Our target is the biofilm growth-associated repressor from Alphaproteobacteria, or possibly one domain of it: MSDTSSLHDRARPVADLLKTLSHPARLVIACALAEQARSVGELEQALDIHQPALSRHLALLRTARIVSCRRDGQSMVYHLSDDKTGQLIMALHGIFCAPEATS

Our starting binder is a nanobody, numbered sequentially rather than by an antibody scheme: QVQLQESGGGLVQPGGSLRLSCIASGRTSSASLMGWFRQVPGKERTFVSGIFGKSGVTYYVNSVKGRFTISRDRAKNTVYLQMNSLKPEDTAVYYCAAPEGLLDWEYWGQGTQVTVSS

Backbone model:
């Protein structure tokens, strides 16, 4: 049954996601991970975000369930937890990085 | 440096289908985000669909969801946009695009005209 309580329950996880992504560093980490899974070293190199800040941001993203990690040999590899976050990232690219007319 | 070339546009009747292609050349690094935009005369380009290179995650604006499908052939460095159930409001010049970094759409093709009319 649809009501105002149901609307707030559906909005809460989206609001939490947006709150976590509101930091520029965490946003660009999410963007890089939407493209492909990456190790911590690959993220440092790609984003020029230094330790210990990178580990702190990854911990916050993990706690918010935005990213997950897996062991790949000796490395920990991070990836987005689900396709919905990747789709949000793509939408932001299309909306805010949309081009001016070329010619 | 990346160069993009679109093809596959044309004139179709409402309800028809077209498949657009975008061939990328000049880049030797790993796959990147690719996108399709469209532009109606007198208006700004608008995003239509995108695909991430490695993860393969896709996105569609609501007006084309369920009708358009973006896909990628890594071996050919080609991105496709299959457009089904075309409507007159889909009439536009379609551009493929690729970013240089994570945010800015730096590289563009010349565009291919799609016209949907009876």
């Amino acid at each position: 049954m649809s009501d105002t309580s149901s609307l707030h329950d559906r909005a809460r996880p989206v609001a939490d996601l947006l709150k976590t992504l509101s930091h520029p560093a965490r946003l660009v980490i999410a963007c890089a991970l939407a493209e492909q899974a990456r190790s911590v070293g690959e993220l440092e190199q790609a984003l020029d975000i230094h330790q210990p800040a990178l580990s702190r941001h990854l911990a916050l993203l993990r706690t918010a369930r935005i990213v997950s990690c897996r062991r790949d040999g000796q490395s920990m590899v991070y990836h987005l937890s689900d396709d919905k976050t990747g789709q949000l990232i793509m939408a932001l690219h299309g909306i805010f990085c949309a081009p001016e007319a070329t010619s | 440096q990346v160069q993009l070339q679109e093809s596959g546009g044309g004139l179709v009747q409402p309800g028809g289908s077209l498949r657009l292609s975008c061939i990328a050349s000049g880049r030797t690094s790993s796959a990147s985000l690719m996108g399709w935009f469209r532009q109606v005369p007198g208006k700004e380009r608008t995003f239509v669909s995108g695909i991430f290179g490695k993860s393969g995650v896709t996105y569609y604006v609501n007006s084309v969801k369920g009708r358009f499908t973006i896909s990628r052939d890594r071996a050919k460095n080609t991105v496709y946009l299959q457009m089904n159930s075309l409507k007159p409001e889909d009439t536009a010049v379609y551009y493929c695009a690729a970013p240089e970094g994570l945010l800015d759409w730096e590289y563009w093709g010349q565009g291919t005209q799609v016209t949907v009319s009876s």

The site is mostly helical. One stretch of the target runs from Leu27 to Glu35, with Gln36 in the adjoining loop. Another runs from Asp83 to Glu100, by way of Met90 and His93, and Leu47 lies nearby.

Every structure and every verdict on binding here is computed, not measured. We compare each design with the best so far, the incumbent. We begin with the starting nanobody, which cannot be placed on the target with confidence.

## Design 1: L103M

Taken on its own, L103M is predicted to be binding-neutral. The new CDR3 methionine rests against the target's Val28 and Cys97, but we have no reliable earlier pose for comparison. We keep the starting sequence.

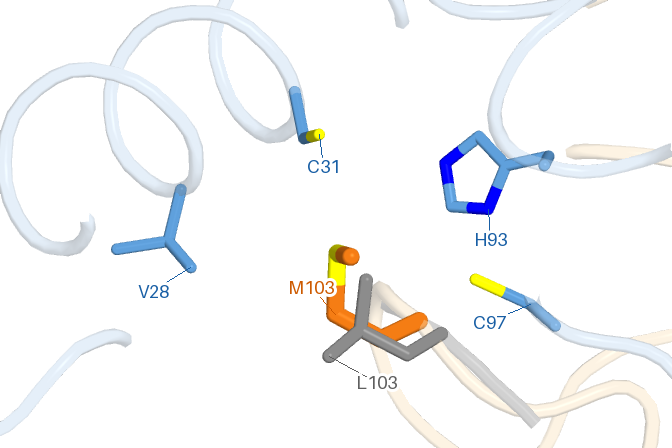
L103M near the target's Val28, Cys31, His93 and Cys97, with the old side chain gray, the new one orange and target residues blue. Only one of the repeated predictions is pictured each time, with dashes for its possible hydrogen bonds; the text goes by what most predictions agree on, which may be fewer bonds.

## Design 2: S32G+L33I

Between the incumbent and the S32G+L33I variant, the better predicted binder is the variant. In CDR1, Gly32 just grazes the target's Glu35, while Ile33 settles against its Met90, a natural hydrophobic pairing. We cannot divide the credit, and both substitutions go forward.

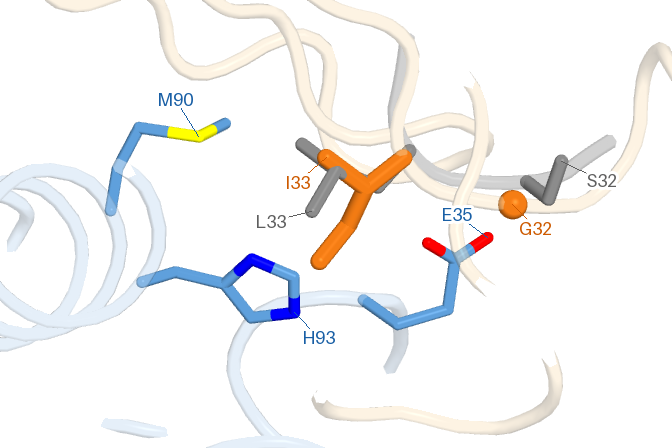
S32G+L33I with the target's Glu35, Met90 and His93.

## Design 3: F52W+V57I+L102F

After F52W+V57I+L102F, the binder is expected to gain affinity. In CDR2, Phe52 already lay against the target's Ala34, Glu35, Gly86 and Met90. Tryptophan keeps these, adds Cys31 and Ile89, and hydrogen-bonds to the backbone of Gly86. Ile57 retains the target's Asp83 and also reaches Gly86.

In CDR3, Phe102 trades the target's Ala32 and a backbone hydrogen bond to His93 for Leu27 and Cys31. The larger side chains plausibly cover more nonpolar surface, though none is tested alone. This is our new incumbent.

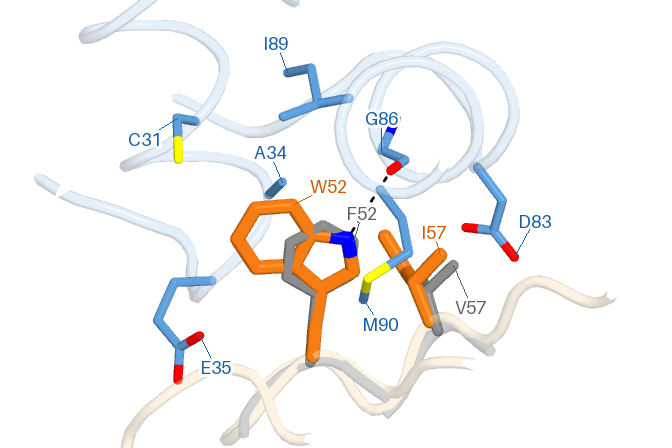
F52W and V57I among the target's Cys31, Ala34, Glu35, Asp83, Gly86, Ile89 and Met90.

## Design 4: L103S

L103S is likely a wash for predicted binding. Leucine leans on the target's His93 and Cys97, whereas the small serine only brushes them. In this pose, those contacts seem to be worth little. The incumbent stays.

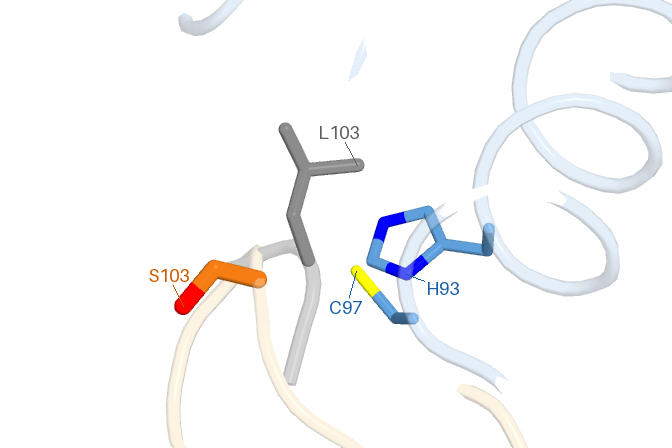
L103S beside the target's His93 and Cys97.

## Design 5: Y59I

The Y59I variant is modelled to bind far less tightly than the incumbent. Tyr59, in CDR2, lies across the target's Gln87, Met90 and Ala91, and with isoleucine there is no dependable pose. A short, branched side chain probably cannot replace a broad ring on this helix. We keep tyrosine.

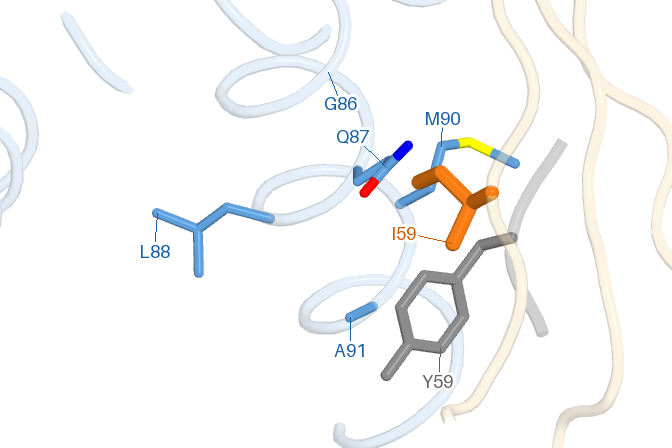
Y59I with the target's Gly86, Gln87, Leu88, Met90 and Ala91.

## Design 6: I33H+W52I

Taken together, I33H+W52I appears to strongly disfavor binding in the model. Ile33 was touching the target's Met90 and His93, and Trp52 spanned both helical stretches. With one position more polar and the other smaller, the placement becomes uncertain. Either could be responsible, and we keep neither.

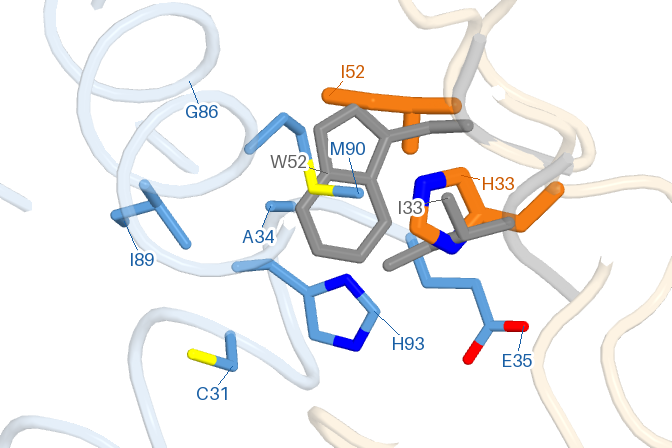
I33H+W52I among the target's Cys31, Ala34, Glu35, Gly86, Ile89, Met90 and His93.

## Design 7: W52L

Of the incumbent and the W52L variant, the incumbent is predicted to bind better. Leucine holds the target's Ala34, Gly86 and Met90, but gives up Cys31, Glu35, Ile89 and the hydrogen bond. The binder's neighboring Gly53 and Lys54 also lose their backbone hydrogen bonds to the target's Glu35.

New contacts elsewhere do not compensate. We can infer that the large indole both fills this site and steadies the loop, so Trp52 stays.

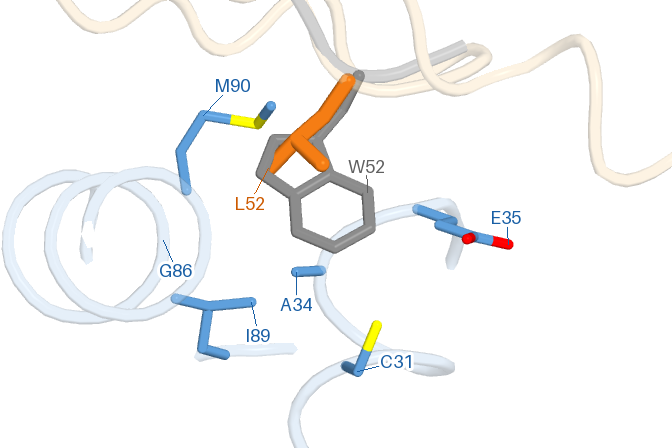
W52L with the target's Cys31, Ala34, Glu35, Gly86, Ile89 and Met90.

## Design 8: Y59F+L103I

With Y59F+L103I, we expect a loss in affinity. Phe59, lacking the hydroxyl, keeps the target's Met90 and Ala91 but loses Gln87. Ile103 exchanges packing against the target's His93 and Cys97 for Val28 and a backbone hydrogen bond to His93. Meanwhile, the binder's Phe102 shifts from the target's Cys31 to Arg38 and Ala46. Either substitution could carry the cost, and both are dropped.

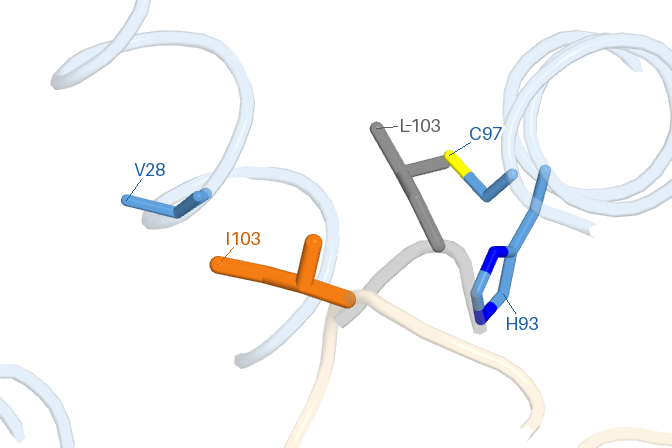
L103I near the target's Val28, His93 and Cys97.

## Design 9: A31V+S55A+F102M

A31V+S55A+F102M is likely a major setback for predicted binding, and it yields no trustworthy pose. The binder's Ala31 only skimmed the target's Glu35, but Ser55 hydrogen-bonded to the backbones of Ala34 and Glu35, and Phe102 covered Leu27 and Cys31. Losing the hydroxyl or the ring could each matter. The incumbent stands.

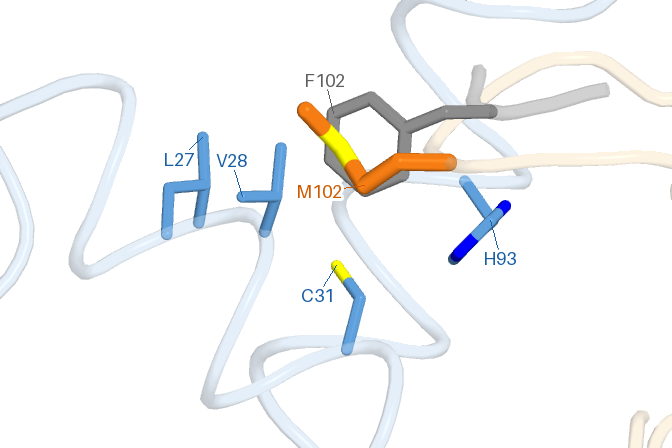
F102M with the target's Leu27, Val28, Cys31 and His93.

## Design 10: I57L+Y59F

The complex with I57L+Y59F is predicted to be much weaker than the incumbent's. Ile57 sat against the target's Asp83 and Gly86, and Tyr59 continued along that helix. These substitutions look conservative, yet the variant has no convincing placement. Y59F has now featured in two unfavorable designs, which casts suspicion on it without isolating it. We keep neither change.

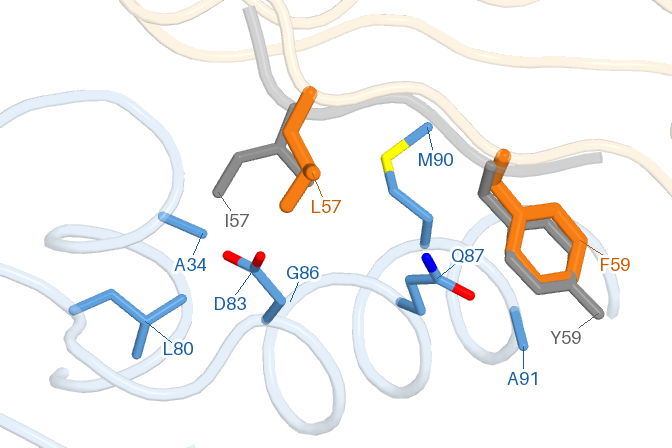
I57L+Y59F with the target's Ala34, Leu80, Asp83, Gly86, Gln87, Met90 and Ala91.

## Design 11: G53W

By itself, G53W appears to favor binding in the model. The binder's Gly53 made a backbone hydrogen bond to the target's Glu35, while tryptophan makes no persistent contact. Next door, Lys54 gains a hydrogen bond to the target's Gln36. Perhaps replacing glycine restrains CDR2, but the contacts do not really explain the result. Trp53 joins the incumbent.

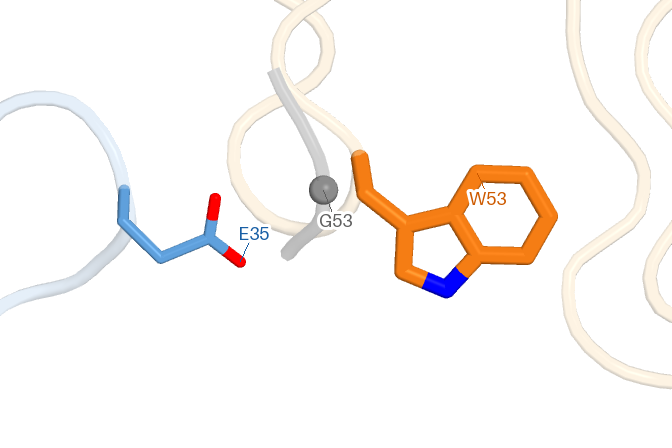
G53W near the target's Glu35.

## Design 12: A31I+P99G

Of the incumbent and the A31I+P99G variant, the better predicted binder is the variant, by a wide margin. Neither old residue had a lasting contact. Now Ile31 lightly touches the target's Glu35, and Gly99, in CDR3, still has none.

The changes are elsewhere. The binder's Phe37, Trp52 and Ile57 pick up the target's Ala98, His93 and Gln87, respectively. Trp52 stops packing against the target's Gly86, and the binder's Lys54 and Thr58 lose hydrogen bonds. Removing proline may let CDR3 settle differently, but we cannot separate the two substitutions. Both go forward.

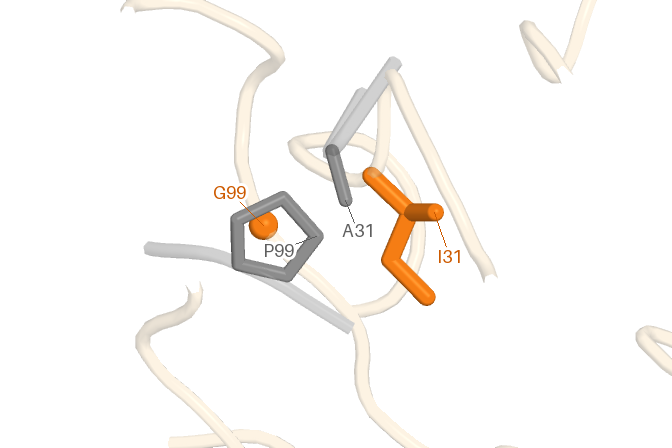
A31I+P99G, with no target residue close enough to be drawn.

## Design 13: L103F+W105S

After L103F+W105S, the computed affinity falls sharply. By now, the incumbent's Leu103 nestles among the target's Leu27, Cys31, His93 and Cys97, with a backbone hydrogen bond to His93. Phenylalanine retains only Leu27.

Trp105, also in CDR3, covered the target's Met90, His93, Cys97 and Ala98 and hydrogen-bonded to the His93 backbone. Serine merely grazes His93 and Cys97. Two substantial footprints shrink at once, which probably explains the drop, and we discard the pair.

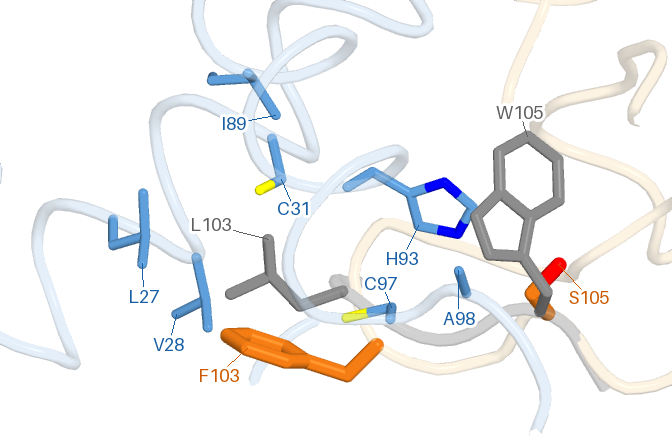
L103F+W105S among the target's Leu27, Val28, Cys31, Ile89, His93, Cys97 and Ala98.

## Design 14: G101A+L103P

G101A+L103P is likely a severe setback for modelled binding. Both original CDR3 residues made backbone hydrogen bonds to the target's His93, and both bonds disappear. Ala101 only skims His93, and Pro103 only skims His93 and Cys97. Proline has no backbone NH, and both substitutions restrict the backbone, so the loop may no longer fit. The incumbent holds.

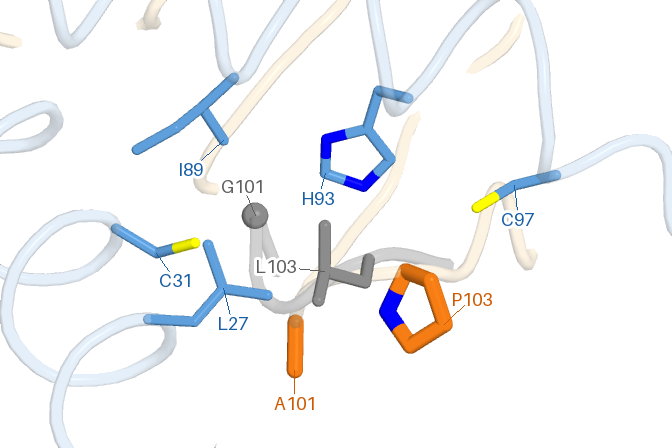
G101A+L103P with the target's Leu27, Cys31, Ile89, His93 and Cys97.

## Design 15: I33M

The I33M variant is predicted to bind about as tightly as the incumbent. Methionine meets the same target residues as isoleucine, Met90 and His93, although the binder's Trp52 slips off the target's Cys31. Either hydrophobic side chain seems to serve, and we retain isoleucine.

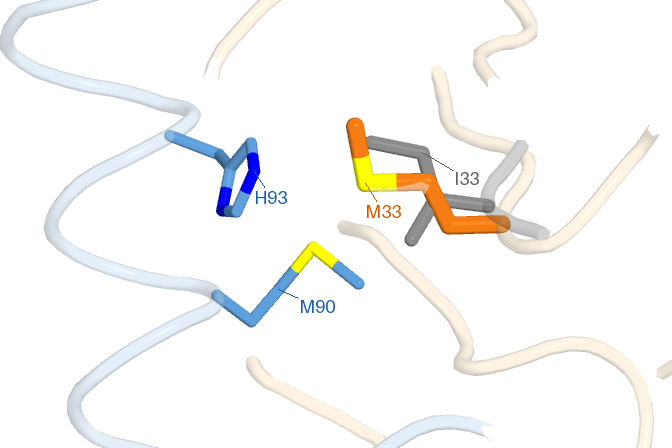
I33M beside the target's Met90 and His93.

## Design 16: L103Q

On its own, L103Q is computed to disfavor binding heavily. Glutamine keeps none of leucine's contacts, and the binder's Gly101 loses its hydrogen bond to the target's His93.

Why was serine tolerated earlier? At that stage, leucine reached only the target's His93 and Cys97. It now also reaches Leu27 and Cys31, so a polar replacement probably has more to lose. Leucine stays.

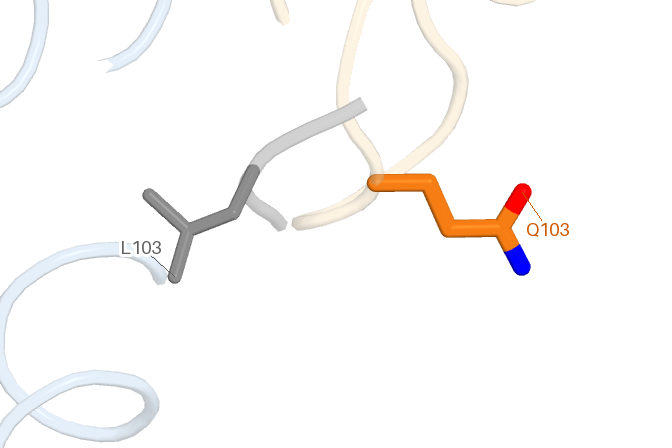
L103Q, with the old binder laid onto the new pose and no target residue close enough to be drawn.

## Design 17: S55D+Y59D

Between the incumbent and the S55D+Y59D variant, the prediction overwhelmingly favors the incumbent. Ser55 hydrogen-bonded to the target's backbone at Ala34 and Glu35, and Tyr59 covered its Gln87, Met90 and Ala91. With two aspartates, no reliable pose emerges. Negative charge plausibly suits neither the neighborhood of Glu35 nor the largely nonpolar patch under the ring. Neither is kept.

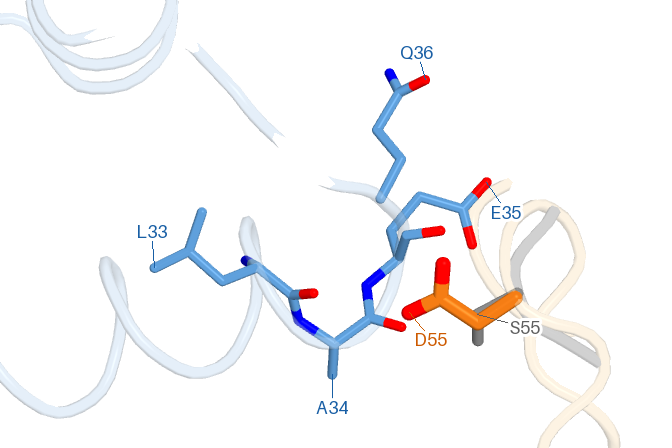
S55D, with the variant laid onto the earlier design's pose, near the target's Leu33, Ala34, Glu35 and Gln36.

## Design 18: G32K+W53K

With G32K+W53K, we expect a large loss in affinity. Lys32 presses against the target's Glu35, which glycine only brushed. Lys53 has no stable contact, whereas Trp53, in the current incumbent, makes a backbone hydrogen bond to Glu35.

Elsewhere, the binder's Trp52 and Gly101 lose the target's His93, and Leu103 loses Leu27. Placing positive charge near a glutamate does not guarantee a gain, and here it may disturb the fit. We keep the incumbent.

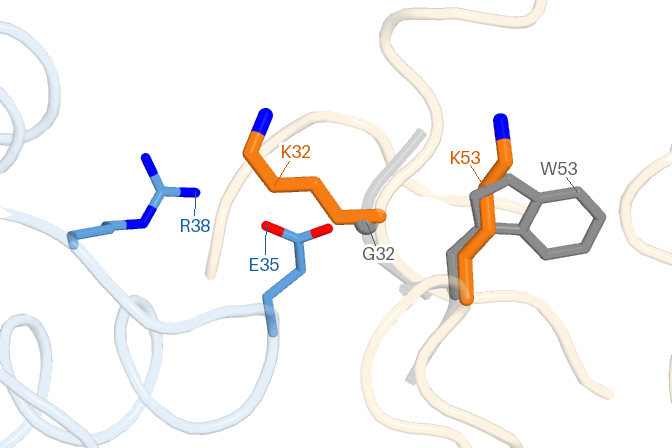
G32K+W53K with the target's Glu35 and Arg38.

## Design 19: I51L+G101A

I51L+G101A is likely a large step backward in predicted binding. In CDR2, position 51 has only a glancing contact with the target's Met90, before and after. Ala101 gives up glycine's backbone hydrogen bond to the target's His93 and meets Glu35 instead. The binder's Leu103 also loses the target's Leu27 and Cys31, along with its own bond to His93. This suggests that CDR3 needs glycine at 101, though alanine is never tested alone. Both substitutions are dropped.

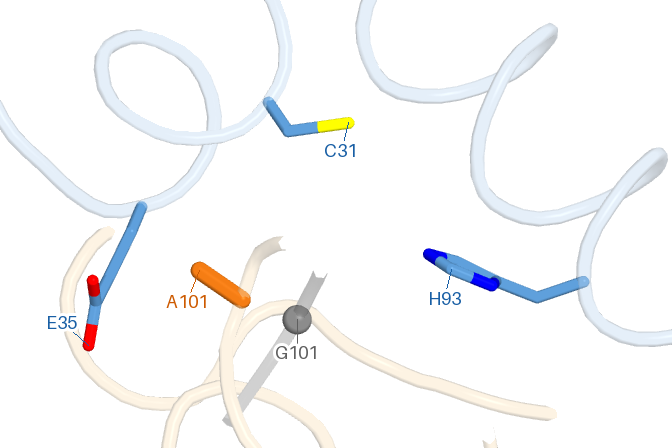
G101A near the target's Cys31, Glu35 and His93.

## The best design and what the target wants

The best design overall is design 12, which carries A31I+S32G+L33I+F52W+G53W+V57I+P99G+L102F. It has a confidently modelled interface and is predicted to bind far better than the start.

Here is its sequence: QVQLQESGGGLVQPGGSLRLSCIASGRTSSIGIMGWFRQVPGKERTFVSGIWWKSGITYYVNSVKGRFTISRDRAKNTVYLQMNSLKPEDTAVYYCAAGEGFLDWEYWGQGTQVTVSS

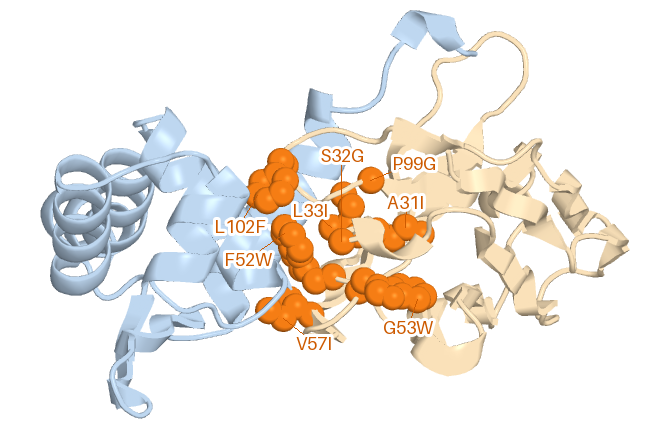
The whole final complex, with the target pale blue, the binder pale orange and side chains that differ from the start shown as orange spheres.

So what do the predictions favor? First, they favor hydrophobic cover around the target's Met90. The binder supplies tryptophan at 52 to bridge the two helical stretches, tyrosine at 59, and isoleucine or methionine at 33. Its Ile57 extends along the target's Asp83, Gly86 and Gln87.

Second, they favor hydrogen bonds from CDR2, where Trp53 and Ser55 engage the target around Ala34 and Glu35.

Third, they favor a CDR3 fitted around the target's His93. The binder's Gly101, Leu103 and Trp105 all hydrogen-bond to that residue, while Phe102, Leu103 and Trp105 cover the surrounding nonpolar surface. The binder's Ile31 and Gly99 seem to help indirectly, as a pair. Framework residues Phe37, Phe47 and Trp108 complete the interface, though they go untested, as does the like-charge pairing of the binder's Glu44 with the target's Glu100.

The predictions argue against shrinking the aromatics at binder positions 52 and 59, and against glutamine at 103 once that leucine is fully engaged. On evidence from combined substitutions only, they also discourage shrinking Trp105, restricting the backbone at 101 and 103, and adding charges to CDR1 and CDR2.